# Tuning an antibody Fv against an Oscillospiraceae plasmid stabilization protein

The target is a plasmid stabilization protein from Oscillospiraceae: MDNAKEYTIEFLTTALQDMTEIVSTFIMLGSKQGAIRIKAKFNEAAEQIPRFPYSGITVPDDKLSKSGFRIIVIEKYLMFYKVFDNESKVIVYHIINVTRDYPTFMKQIYHLGE

The starting Fv: VH: QVQLVESGGNVVQPGRSLRLSCTASGFTFSSSEMHWVRQAPDKGLEWVAIIRSRSSRKFYADSVKGRFTISRDNSKDTLYLQMNSLRAEDTAVYYCAKVSVSLDAFLVFDVWGQGTTVTVSS VL: DIQMTQSPSTLSASVGDRVTITCRASQSVDDFLAWYQQKPGKAPKLLIYKASSLQSGVPSRFSGSGSGTEFTLTISGLQPDDFATYYCQQLFSSFTFGQGTKVEIK

Every structure and every effect on binding described here is computed, and none has been measured.

## L:Phe92Tyr

L:Phe92, in CDR-L3, rests against target Lys32 and Ile36. (H: and L: mark the binder's heavy and light chains, target residues have no prefix, and each chain is numbered sequentially.) With tyrosine here, the predicted effect on binding is unfavorable.

The variant has no reliable pose, so one can only guess that the added hydroxyl is unwelcome beside Ile36. The starting Fv remains the working design.

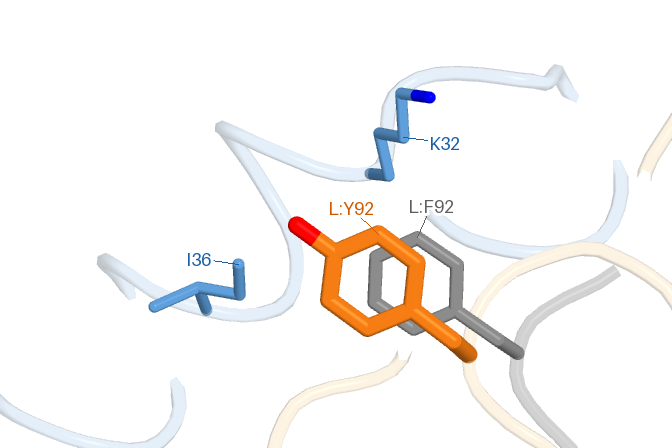
L:Phe92Tyr beside target Lys32 and Ile36, with the old side chain gray, the new one orange and target residues blue. Throughout, dashed lines are the polar contacts of just the one model drawn; the text follows the consensus of the predictions, so the two can differ.

## H:Leu107Glu

H:Leu107, in CDR-H3, touches target Ser24. Glutamate leaves the modelled hold on the target far looser than the working design's, and leucine stays.

The new contacts are too uncertain to read. With target Val23 and Ile27 nearby, a likely cost is stripping water from a carboxylate that has no positive partner.

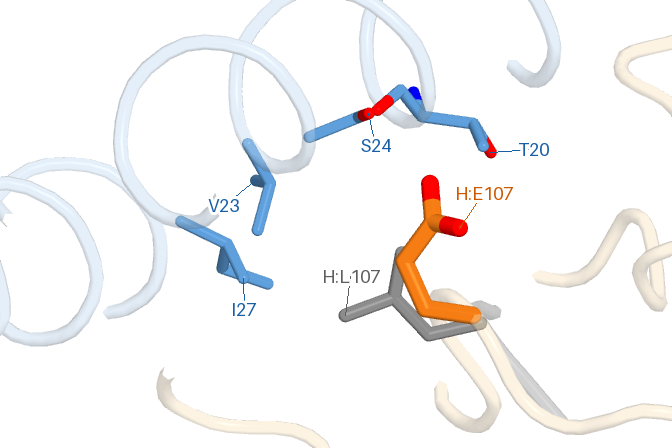
H:Leu107Glu with target Thr20, Val23, Ser24 and Ile27.

## H:Arg54Lys

H:Arg54, in CDR-H2, forms a salt bridge with target Asp18, lies against Glu21 and hydrogen-bonds to it through the backbone. It also sits near the like-charged Arg100. Predicted affinity after the change to lysine improves, and the mutation joins the working design.

In this model lysine retains only the proximity to Arg100, so the contacts don't explain the gain.

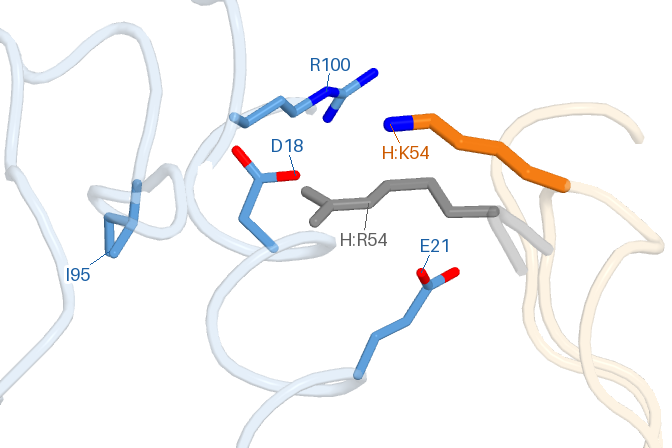
H:Arg54Lys with target Asp18, Glu21, Ile95 and Arg100.

## H:Arg57Trp

H:Arg57, also in CDR-H2, only grazes target Thr25 and Leu29. In the tryptophan variant, the computed hold is weaker, so arginine is kept.

No trustworthy pose emerges. Perhaps this edge of the interface accommodates a flexible, water-loving side chain more easily than a rigid indole.

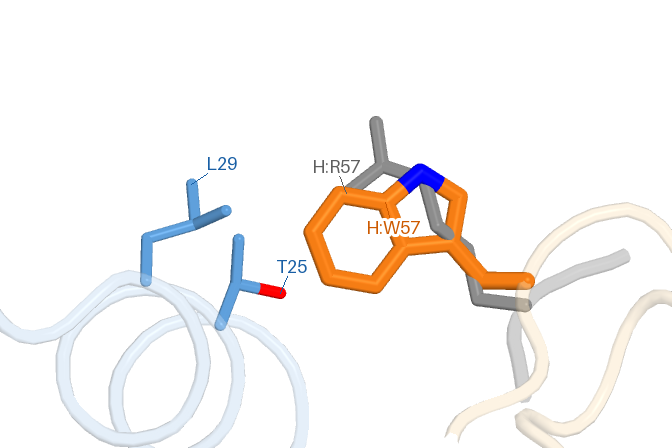
H:Arg57Trp with target Thr25 and Leu29.

## L:Phe92Arg

Here arginine replaces the CDR-L3 ring that lies against target Lys32 and Ile36. The result is predicted to be a far looser binder than the working design, and is dropped.

Its placement on the target is uncertain, but a positive charge would plausibly repel Lys32 while offering Ile36 a poor nonpolar partner.

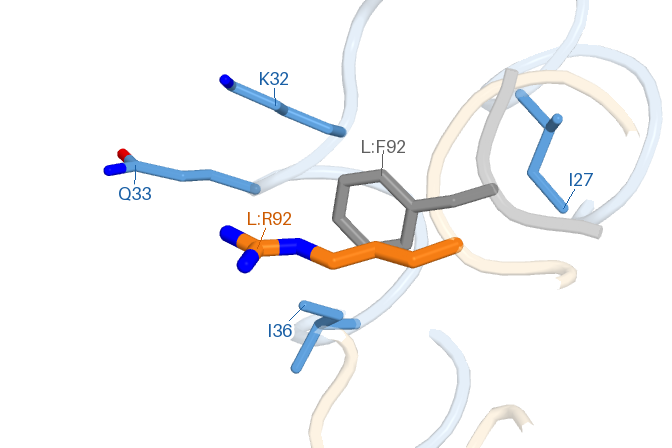
L:Phe92Arg with target Ile27, Lys32, Gln33 and Ile36.

## L:Phe32Tyr

L:Phe32, in CDR-L1, leans on target Ile27 and Lys39. The computed verdict on tyrosine is unfavorable, and phenylalanine stays.

Tyrosine keeps Lys39 but lets go of Ile27. L:Asp30 also loses Ile36 and L:Asp31 loses its salt bridge to Lys39, although L:Ser93 picks up Lys32. Making room for the hydroxyl may shift the loop at its neighbors' expense.

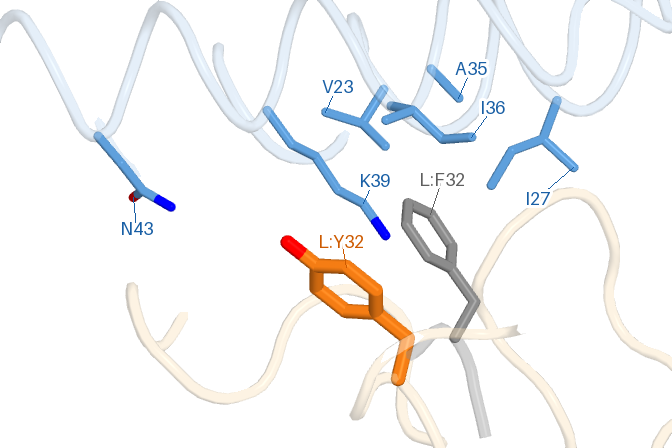
L:Phe32Tyr among target residues including Ile27, Ile36 and Lys39.

## H:Phe59Gln

H:Phe59, in CDR-H2, covers target Met28 and Leu29. Glutamine leaves the predicted grip looser, so it is not carried forward.

It reaches Met28 but not Leu29, and both H:Trp47 and L:Phe95 lose touch with Met28. The phenyl ring probably helps organize an aromatic cluster around the methionine, a job for which a polar amide is poorly suited.

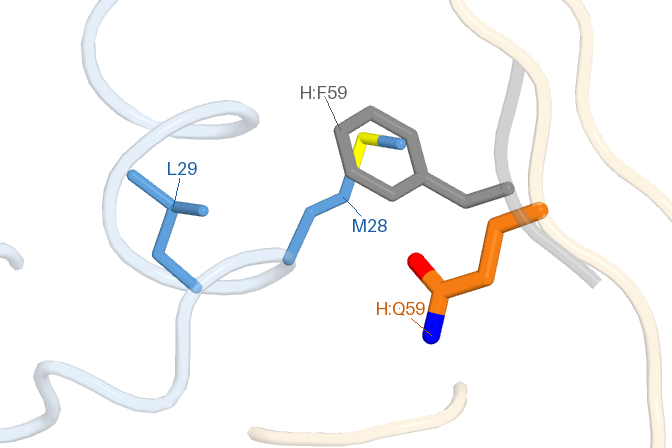
H:Phe59Gln with target Met28 and Leu29.

## H:Arg52Leu

H:Arg52, in CDR-H2, lies along target Glu21, forms a salt bridge with it, and hydrogen-bonds to its backbone and to Thr25. With leucine, expected affinity improves, and this becomes the working design.

Leucine gives up the polar bonds but still rests on Glu21. Meanwhile H:Ile50 meets Met28, and H:Lys54 gains a salt bridge to Asp18 and a backbone hydrogen bond to Glu21. A more compact side chain seems to let the surrounding loop settle, outweighing the lost bonds.

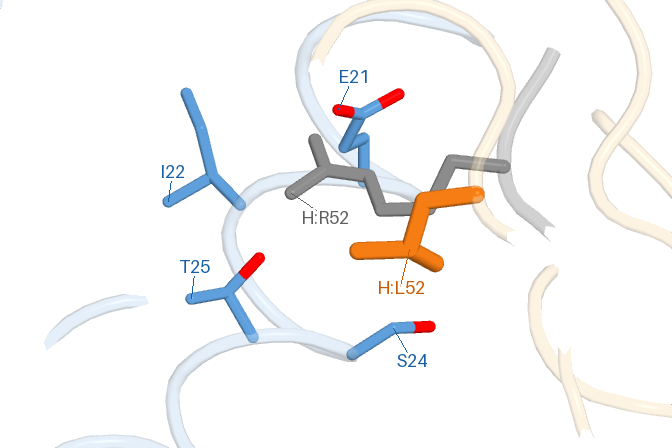
H:Arg52Leu with target Glu21, Ile22, Ser24 and Thr25.

## L:Ser93Thr

L:Ser93, in CDR-L3, makes only glancing contact with target Ile27 and Lys32. In the threonine variant, the modelled hold is weaker, and serine is retained.

Threonine sits more fully against Lys32, while H:Leu103 loses target Phe11. The extra methyl might tilt the Fv, but the local contacts offer no clear explanation.

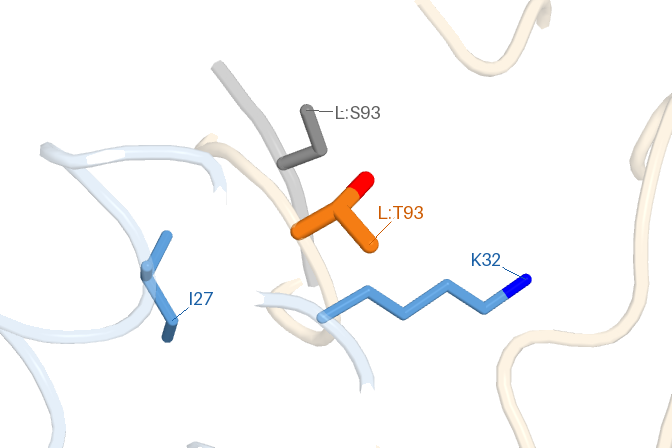
L:Ser93Thr with target Ile27 and Lys32.

## H:Leu52Val

Valine shortens the CDR-H2 leucine that now rests on target Glu21. This Fv is expected to bind more loosely than the working design, so leucine stays.

Valine still touches Glu21 and H:Arg57 gains Thr25, but H:Ser53 loses its backbone hydrogen bond to Glu21. Branching so close to the backbone may disturb the loop's fit around that glutamate.

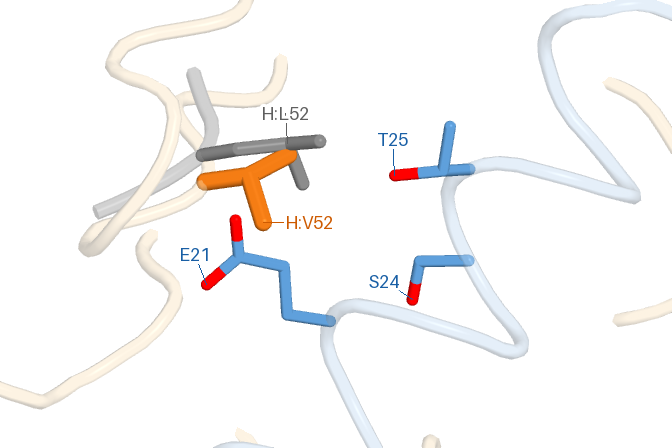
H:Leu52Val with target Glu21, Ser24 and Thr25.

## H:Phe106Leu

H:Phe106, in CDR-H3, spans target Thr20, Val23 and Lys39. The predicted effect of leucine is about neutral, and the working design keeps phenylalanine.

Leucine retains only Thr20. Since the reduced reach costs so little, the aromatic ring appears dispensable here.

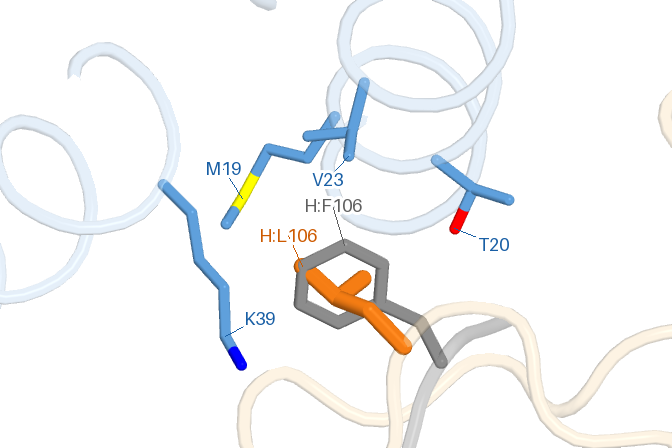
H:Phe106Leu with target Met19, Thr20, Val23 and Lys39.

## H:Leu52Tyr

This mutation puts a large phenol where the CDR-H2 leucine meets target Glu21. It leaves the computed hold far looser and is discarded.

Tyrosine contacts Glu21 and Ser24 and hydrogen-bonds to Ser24 and Thr25, including the latter's backbone, while H:Val101 gains Leu16. However, H:Ile50 loses Met28, and H:Lys54 loses both its packing and its backbone hydrogen bond with Glu21. The ring probably wedges the loop away, costing more than its own bonds return.

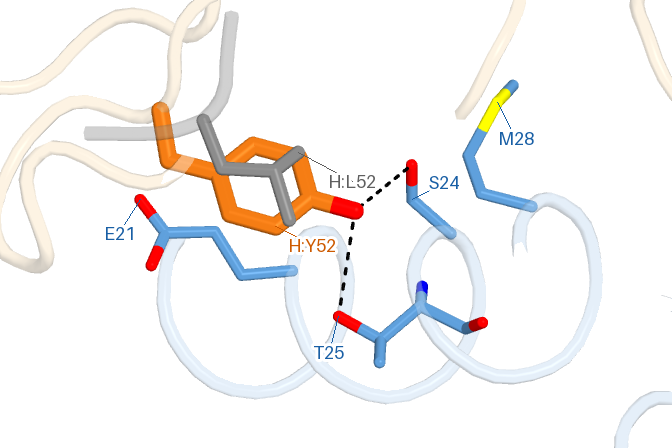
H:Leu52Tyr with target Glu21, Ser24, Thr25 and Met28.

## L:Phe32Asp

In the current working design, L:Phe32 of CDR-L1 lies against target Lys39. Predicted affinity after the switch to aspartate is essentially unchanged, and the mutation is not adopted.

Aspartate forms a salt bridge with Lys39 as L:Asp31 loses its own, and H:Glu33 gains contact with Thr20. It looks as though the lysine simply changes partners, with little net benefit.

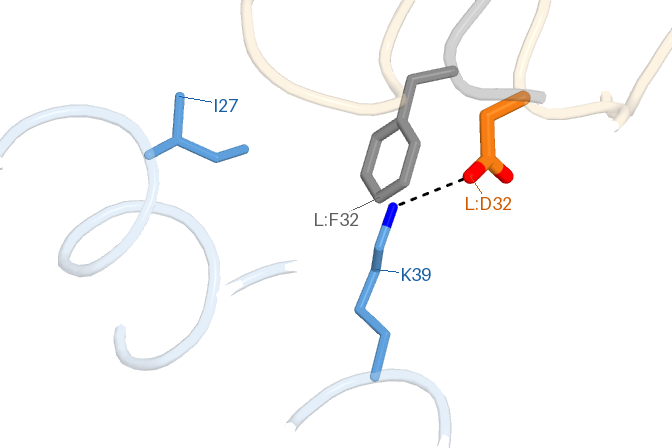
L:Phe32Asp with target Ile27 and Lys39.

## H:Glu33Arg

H:Glu33, in CDR-H1, hydrogen-bonds to target Ser24. In the charge-reversed arginine variant, the predicted hold is much weaker, so glutamate stays.

Arginine touches and hydrogen-bonds to Thr20 and forms a salt bridge with Glu21, but the Ser24 bond disappears and H:Leu103 loses Phe11. These contacts hardly account for so large a drop. Arginine may crowd the site or compete with CDR-H2 for Glu21.

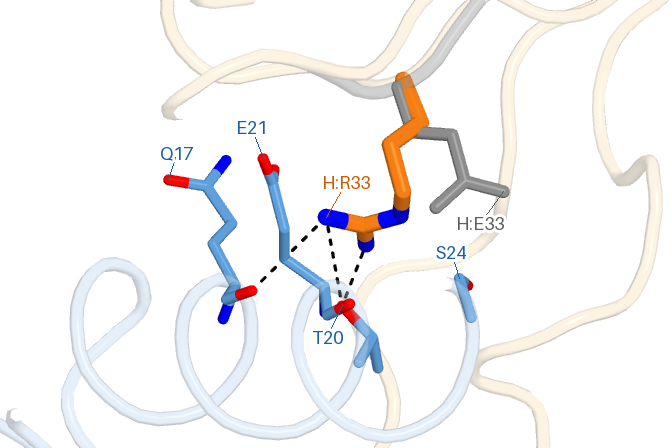
H:Glu33Arg with target Gln17, Thr20, Glu21 and Ser24.

## H:Phe106Ile

Isoleucine now replaces the CDR-H3 ring that reaches target Thr20, Val23 and Lys39. The variant is modelled as about as tight a binder as the working design, which stays as it is.

Isoleucine keeps Val23, whereas leucine kept Thr20. Together they suggest that this spot accepts several hydrophobic shapes.

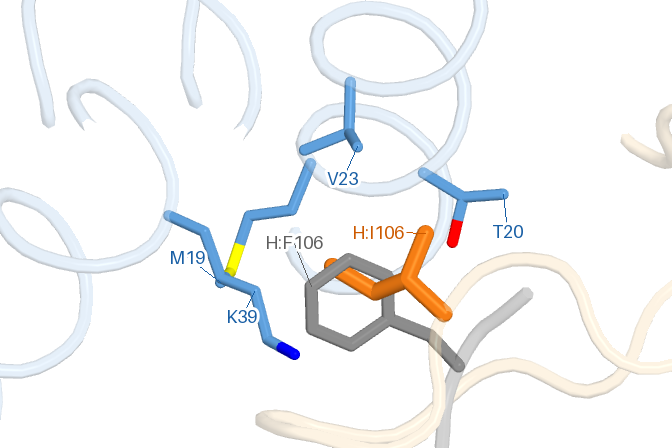
H:Phe106Ile with target Met19, Thr20, Val23 and Lys39.

## H:Phe59Pro

Proline takes the place of the CDR-H2 phenylalanine over target Met28 and Leu29. The computed call is unfavorable, and phenylalanine remains.

Like glutamine, proline touches only Met28, and H:Trp47 again loses that methionine. H:Ser55 also loses its hydrogen bonds to Glu21. Reduced hydrophobic cover is the likely shared cause, with proline's constrained backbone possibly adding strain.

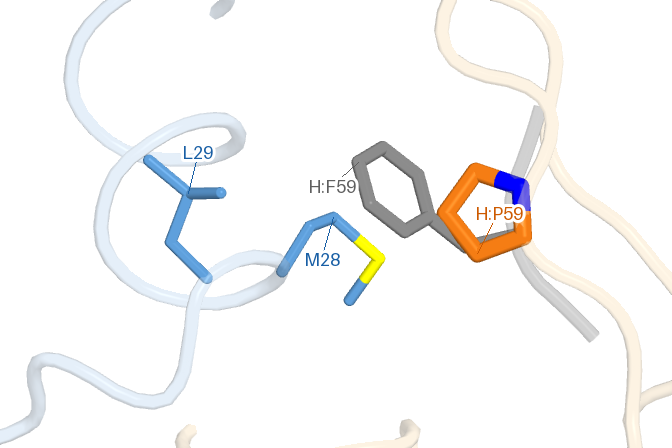
H:Phe59Pro with target Met28 and Leu29.

## L:Phe92Leu

This mutation trades the CDR-L3 ring against target Lys32 and Ile36 for a branched aliphatic chain. It leaves the predicted hold tighter and enters the working design.

Leucine keeps both partners, while framework residue L:Ile2 reaches Lys32 and L:Phe32 reaches Ile36. Given the tyrosine and arginine results, a smaller, nonpolar side chain probably lets the light chain nestle closer.

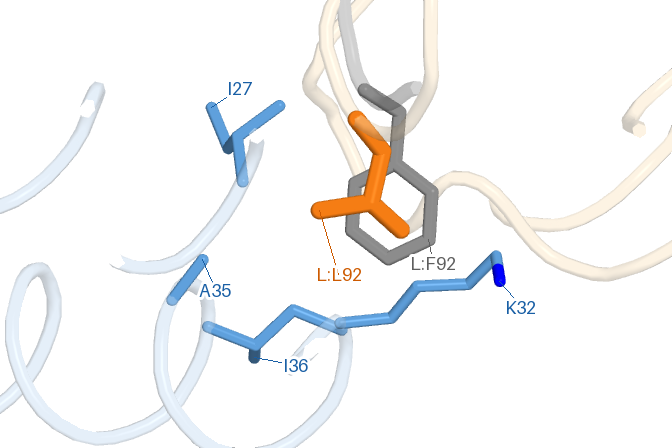
L:Phe92Leu with target Ile27, Lys32, Ala35 and Ile36.

## The final design and what the target wants

The best design overall is H:Arg52Leu + H:Arg54Lys + L:Phe92Leu. It is predicted to bind far better than the starting Fv, and its interface is modelled with confidence.

Its sequence: VH: QVQLVESGGNVVQPGRSLRLSCTASGFTFSSSEMHWVRQAPDKGLEWVAIILSKSSRKFYADSVKGRFTISRDNSKDTLYLQMNSLRAEDTAVYYCAKVSVSLDAFLVFDVWGQGTTVTVSS VL: DIQMTQSPSTLSASVGDRVTITCRASQSVDDFLAWYQQKPGKAPKLLIYKASSLQSGVPSRFSGSGSGTEFTLTISGLQPDDFATYYCQQLLSSFTFGQGTKVEIK

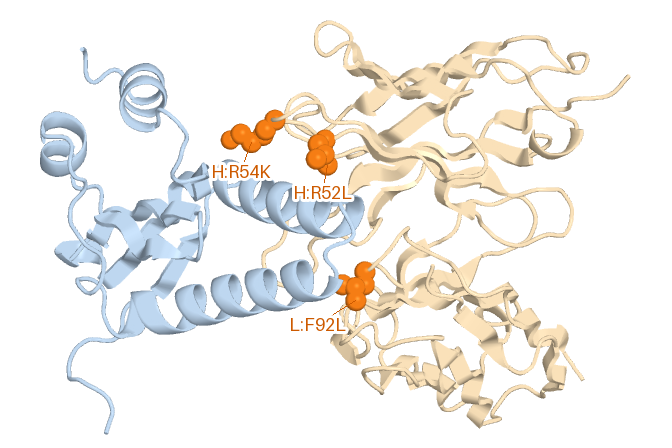
The final complex, with the target pale blue, the binder pale orange and the side chains that differ from the start as orange spheres.

The site is mostly helical, and around target Glu21 the predictions favor a close-fitting CDR-H2. That means leucine at H:52, ahead of arginine, valine and tyrosine, and lysine over arginine at H:54 near Asp18. In the final model H:Ser53, H:Lys54 and H:Ser55 all hydrogen-bond to Glu21. Nearby, glutamate is strongly preferred to arginine at H:33, facing Ser24.

Elsewhere they mostly favor nonpolar side chains of suitable size: phenylalanine at H:59 over Met28 and Leu29, leucine at H:107 against Val23, Ser24 and Ile27, and leucine at L:92 against Lys32 and Ile36. H:Trp47, H:Ile50 and L:Phe95 complete the cluster around Met28, though no variant changes them. There is more freedom at H:106, where leucine or isoleucine does about as well as phenylalanine, and at L:32, where the favored options both leave Lys39 with an aspartate partner.

The predictions argue against glutamate at H:107, arginine at L:92, and extra bulk at H:52, H:57, L:32, L:92 or L:93, even a single hydroxyl or methyl on those light-chain positions. They tend to favor side chains that let their neighbors reach the target over those that add polar bonds of their own while displacing others.